User: The target is 2-hydroxy-3-keto-5-methylthiopentenyl-1-phosphate phosphatase from Microcystis aeruginosa.

Target sequence: MSKIVFCDFDGTITAVETFAGMLKEFAPDLSAQIMPQMYARTLTLRRGVRQLLESIPSQKYADILAYAESKPIRPGLAEFLAFLQEQSIPFIIISGGIQGMIETVLKREGLLDKVTAIYGVNLHTQGEYLQVHSDWENETELVAKALIMAKYSGVETIAIGDSVTDITMARRADLVFARDRLIDYLQAENQPYIPWDNFFEIREYLLLRD

Starting minibinder: MEYTVYKDEKRGRLRIEAGDLVVIVFIVKFPNGDRADFAVRPADKPDAWTKLQKHRVKTIDDAIEAILEALQ

Computed backbone of the complex, before any changes:
Amino acid sequence: MSKIVFCDFDGTITAVETFAGMLKEFAPDLSAQIMPQMYARTLTLRRGVRQLLESIPSQKYADILAYAESKPIRPGLAEFLAFLQEQSIPFIIISGGIQGMIETVLKREGLLDKVTAIYGVNLHTQGEYLQVHSDWENETELVAKALIMAKYSGVETIAIGDSVTDITMARRADLVFARDRLIDYLQAENQPYIPWDNFFEIREYLLLRD
Amino acid sequence: MEYTVYKDEKRGRLRIEAGDLVVIVFIVKFPNGDRADFAVRPADKPDAWTKLQKHRVKTIDDAIEAILEALQ
Repeated sequence: MSKIVFCDFDGTITAVETFAGMLKEFAPDLSAQIMPQMYARTLTLRRGVRQLLESIPSQKYADILAYAESKPIRPGLAEFLAFLQEQSIPFIIISGGIQGMIETVLKREGLLDKVTAIYGVNLHTQGEYLQVHSDWENETELVAKALIMAKYSGVETIAIGDSVTDITMARRADLVFARDRLIDYLQAENQPYIPWDNFFEIREYLLLRD
Repeated sequence: MEYTVYKDEKRGRLRIEAGDLVVIVFIVKFPNGDRADFAVRPADKPDAWTKLQKHRVKTIDDAIEAILEALQ
């Protein structure tokens, strides 16, 4: 059976939460005001994240990329990508975070050309403030992971994630590798998962399964 | 048979060394119980793993018992 891997970026590939940390660094006052509303679900991620990003001066974009470039990744990603390539399994990054941040980290690691596709939020810097663009926006999310996953039918779907923003991806996947807060939500929703710590472990499971 | 178990319950992962065999075990979490997915290799052949075998279990200790029984 053909297979595809969908992988979150922030807190999944990066060893620490990166996108929320960036928003707090570059929009601290507005983050303090509206992040509690997003956690309480009285403000959607779509509206809240857009509001935060568009409050940031465009001239800060290079600093945002440098912030992301400073963040470590979890062990074994290069080896996992090489394994997937050998098996002809696509690796798709789906993230509510910034396309440029993802690409900067992957380029640092020499892995940008090893991923099949990256679905993230695009930022345009032409105006005084950052402008958010996303082709995958839905009513509540700037990057609707379920919408993107629906493009890939007739294959086994493997999801890798760490947080509440991965719940919709996990619900649609045939096999779920979960860590951190995502485990709590999957347990509460009675959904199956495999705990994971690093990409060597995911590689080993898939190698031995197939 | 004599055996030693190395547990990492946070990751749902076990390694069992039993005689001249090594077993690696992944615990798949389900709402109504767990499943142990395991492979076996000779201790002296690190690349000679079997494919994963799947056993439904209630606990990690039940997984160990089921796997040791299957090695017999």

All structures and outcomes here are computed, not measured.

What do the binder substitutions I24->Y, F26->M and R35->F do together?

Reply: Predicted affinity falls sharply. In the starting binder's strands, I24 rests against target E204, F26 against E204, Y205 and L208, and R35 grazes Y205. The variant has no reliably modelled pose, so its contacts are unknown, and no single substitution can be blamed.

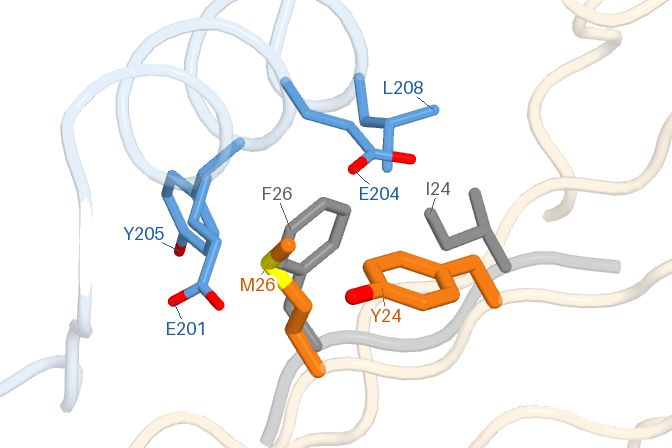
Binder I24->Y and F26->M near target E201, E204, Y205 and L208, with old side chains gray, new ones orange and target residues blue. Only one of the repeated predictions is pictured each time, with dashes for its possible hydrogen bonds; the discussion ignores those that don't recur across predictions.

User: What about F30->M with D62->E on the starting design?

Reply: This variant outperforms the start in silico and becomes the current lead. Binder loop residue F30 lies against target P192, which M30 only brushes. Position 62, in the binder's helix, has no lasting target contact either way. These contacts don't explain the gain.

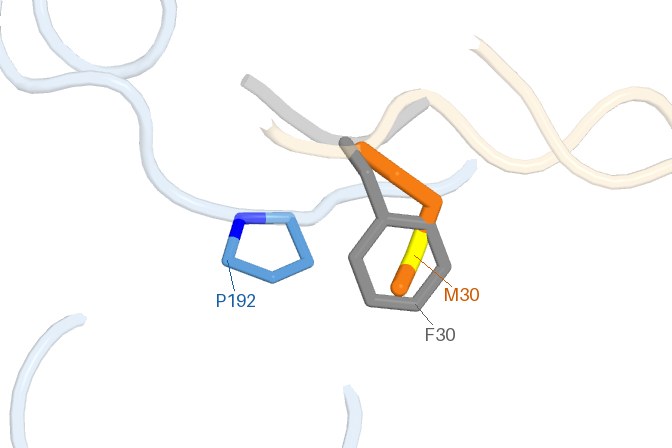
Binder F30->M beside target P192.

User: How does adding K51->R and L52->I fare?

Reply: The pair is expected to reduce affinity greatly and is dropped. In the current lead, binder loop residue L52 nestles against target Y205, L208 and R209, sharing a backbone hydrogen bond with L208, while K51 skims L208 and D210. The variant gives no trustworthy pose to compare.

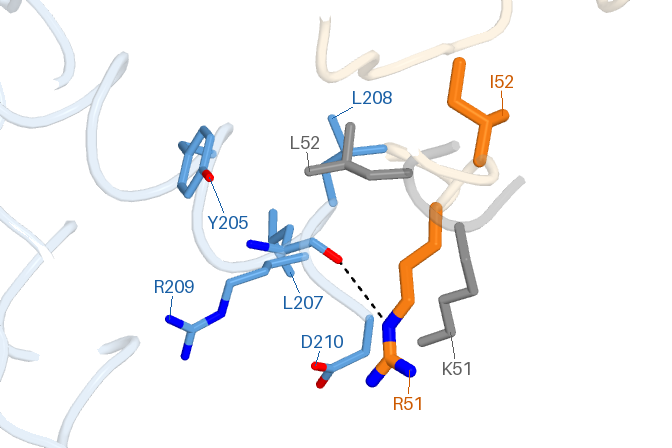
Binder K51->R and L52->I near target Y205, L208, R209 and D210.

User: And I24->K?

Reply: Predicted affinity rises, making this the current lead. Binder I24 makes only glancing contact with E204 and L208 on the target's helix, whereas K24 lies along E204 and forms a salt bridge with it. Lysine probably suits this spot because its hydrocarbon stem can pack while its positive tip pairs with the carboxylate.

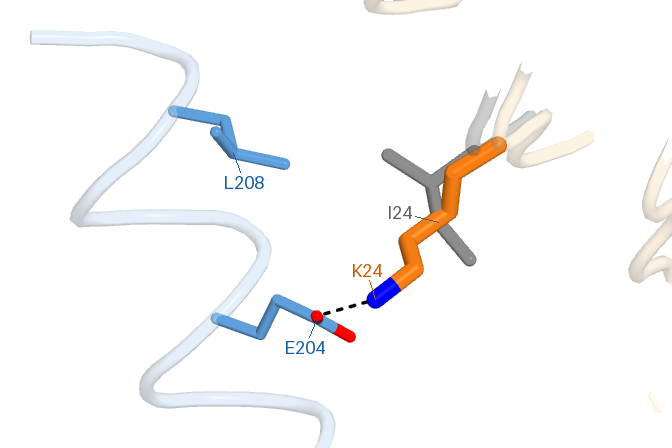
Binder I24->K beside target E204 and L208.

User: What happens with K24->E?

Reply: It underperforms by a wide margin in silico, so K24 stays. The salt bridge to target E204 gives way to two neighboring negative charges. Binder R13 also loses its bridge to target E201, and binder D8 comes near that same acid. Repulsion likely outweighs a new bridge between binder K10 and target D197.

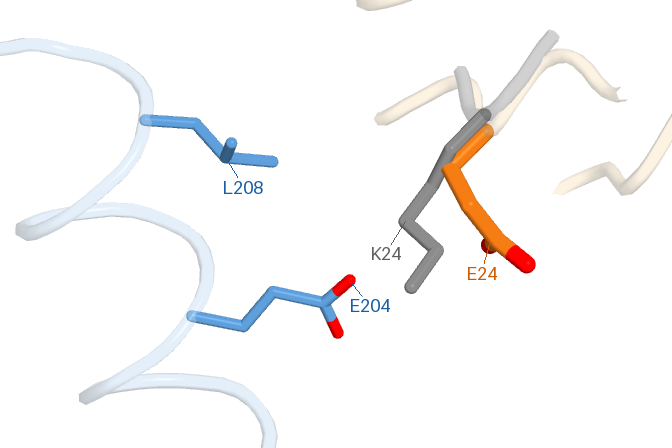
Binder K24->E beside target E204 and L208.

User: What does L52->I do alone?

Reply: Predicted affinity falls steeply, and leucine is retained. Binder I52 still meets target Y205, L208 and R209 and keeps the backbone hydrogen bond. Elsewhere, binder R11 switches its salt bridge from target E201 to D197, and M30 settles against P192. These shifts hardly explain so large a loss. Isoleucine branches closer to the backbone, which may suit this loop less well.

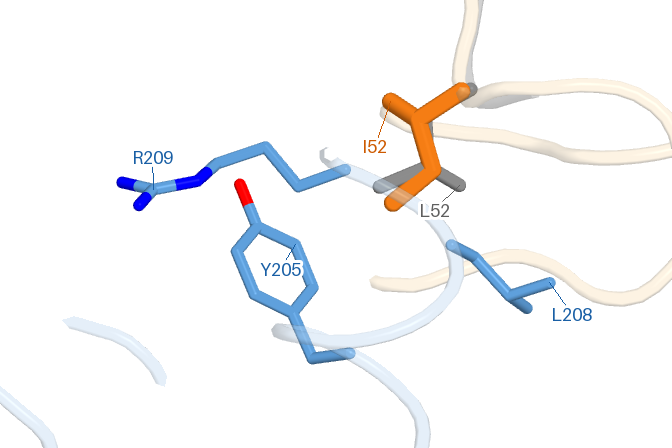
Binder L52->I among target Y205, L208 and R209.

User: How about P31->N?

Reply: It probably underperforms in silico, so the current lead stands. Binder P31 leans on target P192, while N31 instead contacts N190 and makes a backbone hydrogen bond to it. Binder K10 and R11 gain salt bridges to target D197, but K51 loses its hydrogen bond to the target's D210 backbone. Proline's rigidity may help hold the loop in shape.

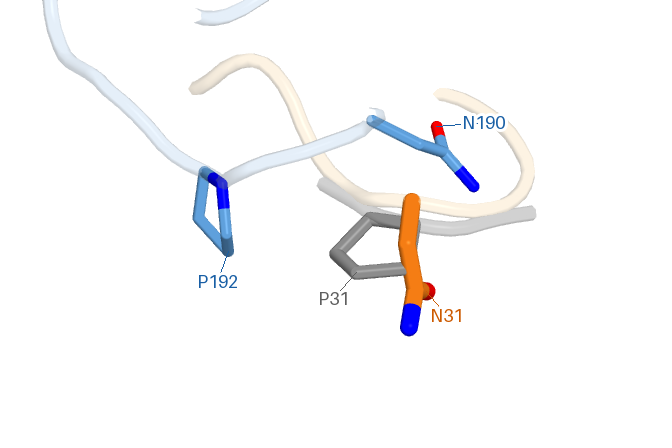
Binder P31->N near target N190 and P192.

User: What is the effect of F38->W?

Reply: It is expected to enhance affinity and joins the current lead. Neither ring at this binder strand position touches the target consistently, so contacts offer no explanation. The larger tryptophan might improve packing within the binder itself.

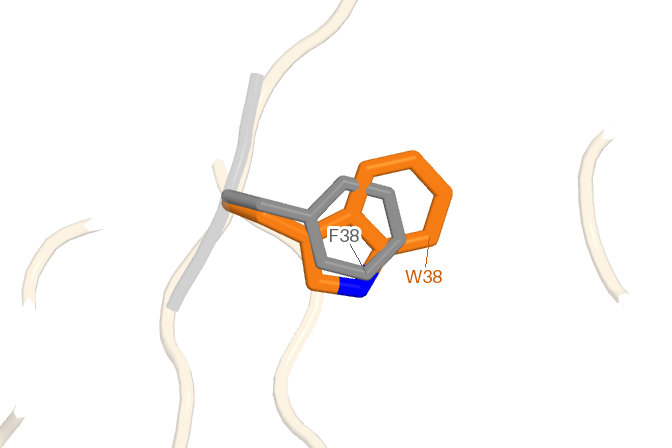
Binder F38->W, with no target residue close enough to show.

User: And M30->R?

Reply: Predicted affinity falls, so M30 remains. Both side chains merely graze target P192, but binder F26 loses its packing against target E204. The cost may therefore be indirect, and arginine finds no salt bridge to offset it.

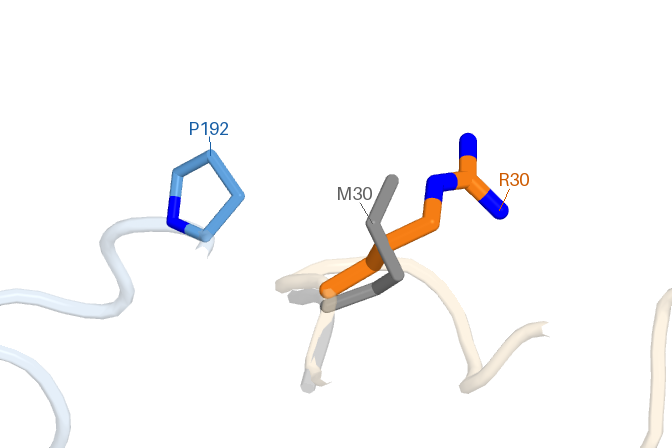
Binder M30->R beside target P192.

User: What comes of V5->A, H55->T and A70->E together?

Reply: The variant outperforms the current lead in silico and replaces it. Binder positions 5 and 55 lie in strands and 70 in the helix, all without persistent target contact before or after. The interface doesn't account for the gain, and the three contributions cannot be separated.

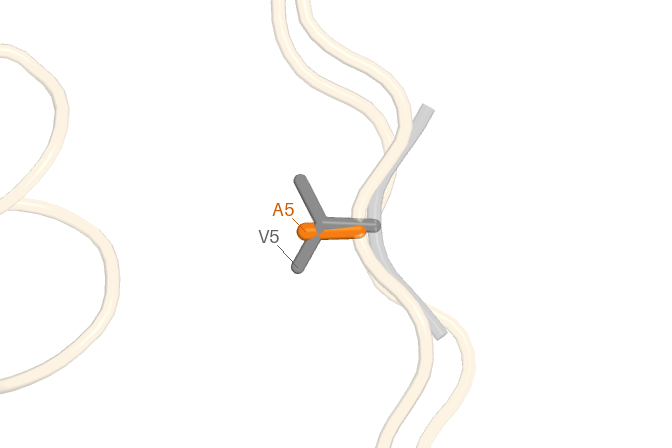
Binder V5->A, with no target residue near enough to draw.

User: How about R13->K, K24->I and M30->R?

Reply: Together they are expected to reduce affinity, and none is kept. Binder R13 hydrogen-bonds to the target's P195 backbone and forms a salt bridge with E201, whereas K13 simply rests against E204. I24 gives up the bridge to E204, and position 30 still brushes P192. Binder R11 also loses its bridge to E201. New links, from binder K7 to target D197 and from the binder's E9 and K10 backbones to target N198, apparently don't compensate.

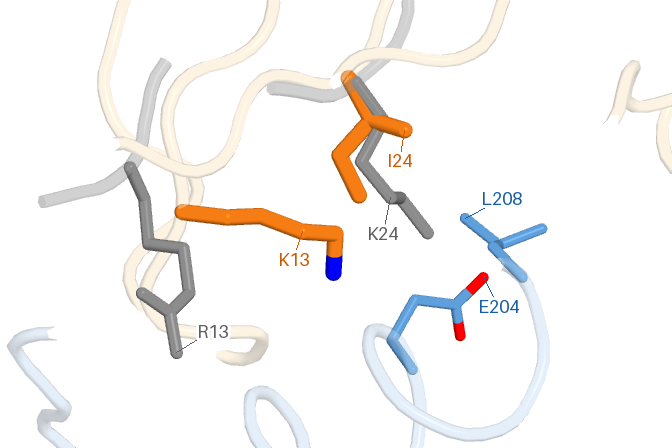
Binder R13->K and K24->I near target E204 and L208, with the old binder overlaid on the new pose.

User: What does R13->W do?

Reply: Predicted affinity falls, leaving R13 in place on its strand. Tryptophan lies against target E201 but replaces neither the salt bridge nor the hydrogen bond to P195. Binder D8 also nears the like-charged E201, while binder K29 and K51 lose contact with target P195 and D210, respectively. Bulk seems a poor substitute for arginine's charge and hydrogen bonding.

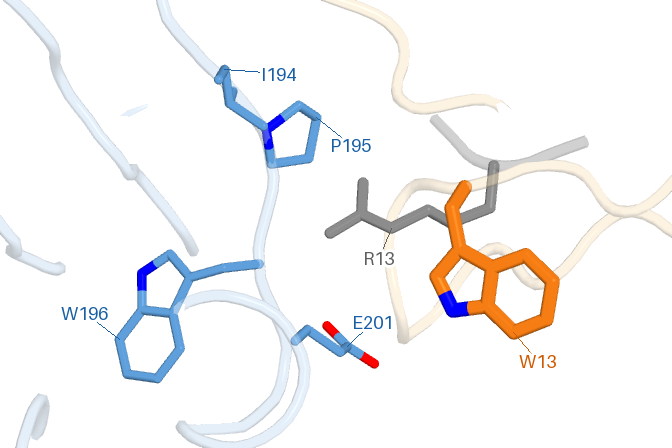
Binder R13->W near target I194, P195, W196 and E201.

User: And R35->Q?

Reply: Predicted affinity is essentially unchanged, and the current lead keeps R35. That binder arginine only skims target Y205, and glutamine has no lasting target contact, suggesting that this light touch contributes little.

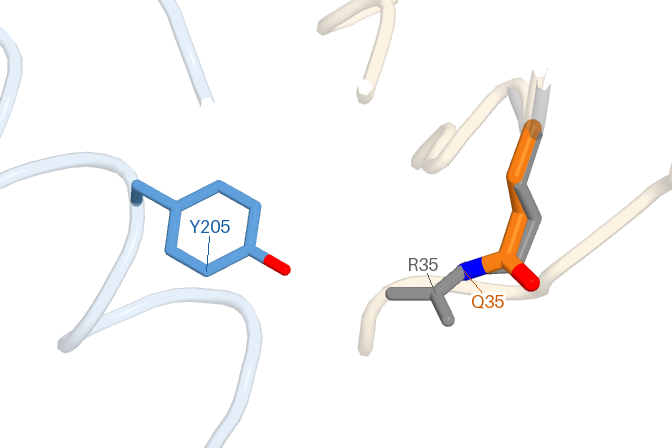
Binder R35->Q near target Y205.

User: What about V28->I, W49->Y and L52->I?

Reply: This variant underperforms heavily in silico and is set aside. Binder strand position 28 still meets target I194, loop position 49 still meets L208, and 52 keeps its partners. Binder F26 gains packing with target L208, while K29 loses P195 and P31 loses N190. L52->I is a plausible cause, given its large predicted cost alone, but the other substitutions are not tested separately.

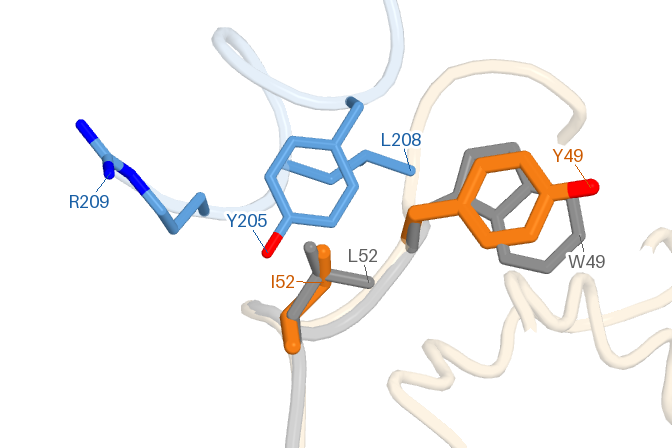
Binder W49->Y and L52->I near target Y205, L208 and R209.

User: Which design is best overall, and what does this target want from a binder?

Reply: The best in silico is: MEYTAYKDEKRGRLRIEAGDLVVKVFIVKMPNGDRADWAVRPADKPDAWTKLQKTRVKTIDEAIEAILEELQ

It carries V5->A, I24->K, F30->M, F38->W, H55->T, D62->E and A70->E. Its predicted affinity is far above the start's, and its interface is modelled with confidence.

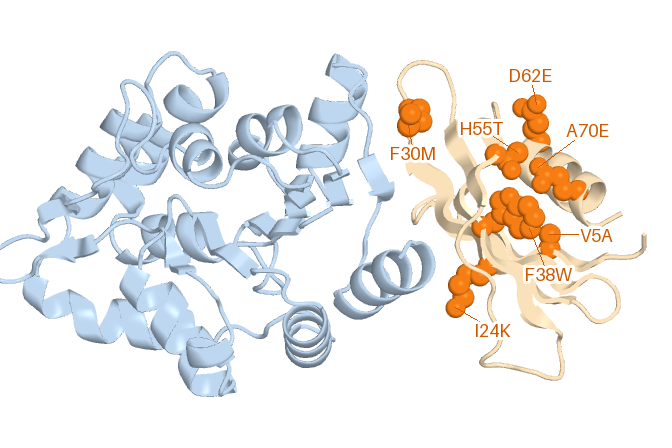
The final complex, with the target pale blue, the binder pale orange and side chains that differ from the start as orange spheres.

The predictions favor positive side chains facing the target's acidic helix: binder R11 and R13 at E201, and K24 at E204. They also favor leucine at binder position 52, against target Y205, L208 and R209. Nearby, the binder's aromatic F26 covers E204 and Y205, W49 meets L208, D37 hydrogen-bonds to Y205, and K51 to the D210 backbone. Along the target's strand and adjoining loop, binder V28 contacts I194, K29 pairs backbones with Y193, and P31, probably best left as proline, meets N190 and P192. Of these positions, only 13, 24, 31 and 52 are tested individually.

The predictions argue against a negative charge at binder position 24, isoleucine at 52, tryptophan at 13 and arginine at 30. They also favor tryptophan at 38, so positions without steady target contact deserve attention too.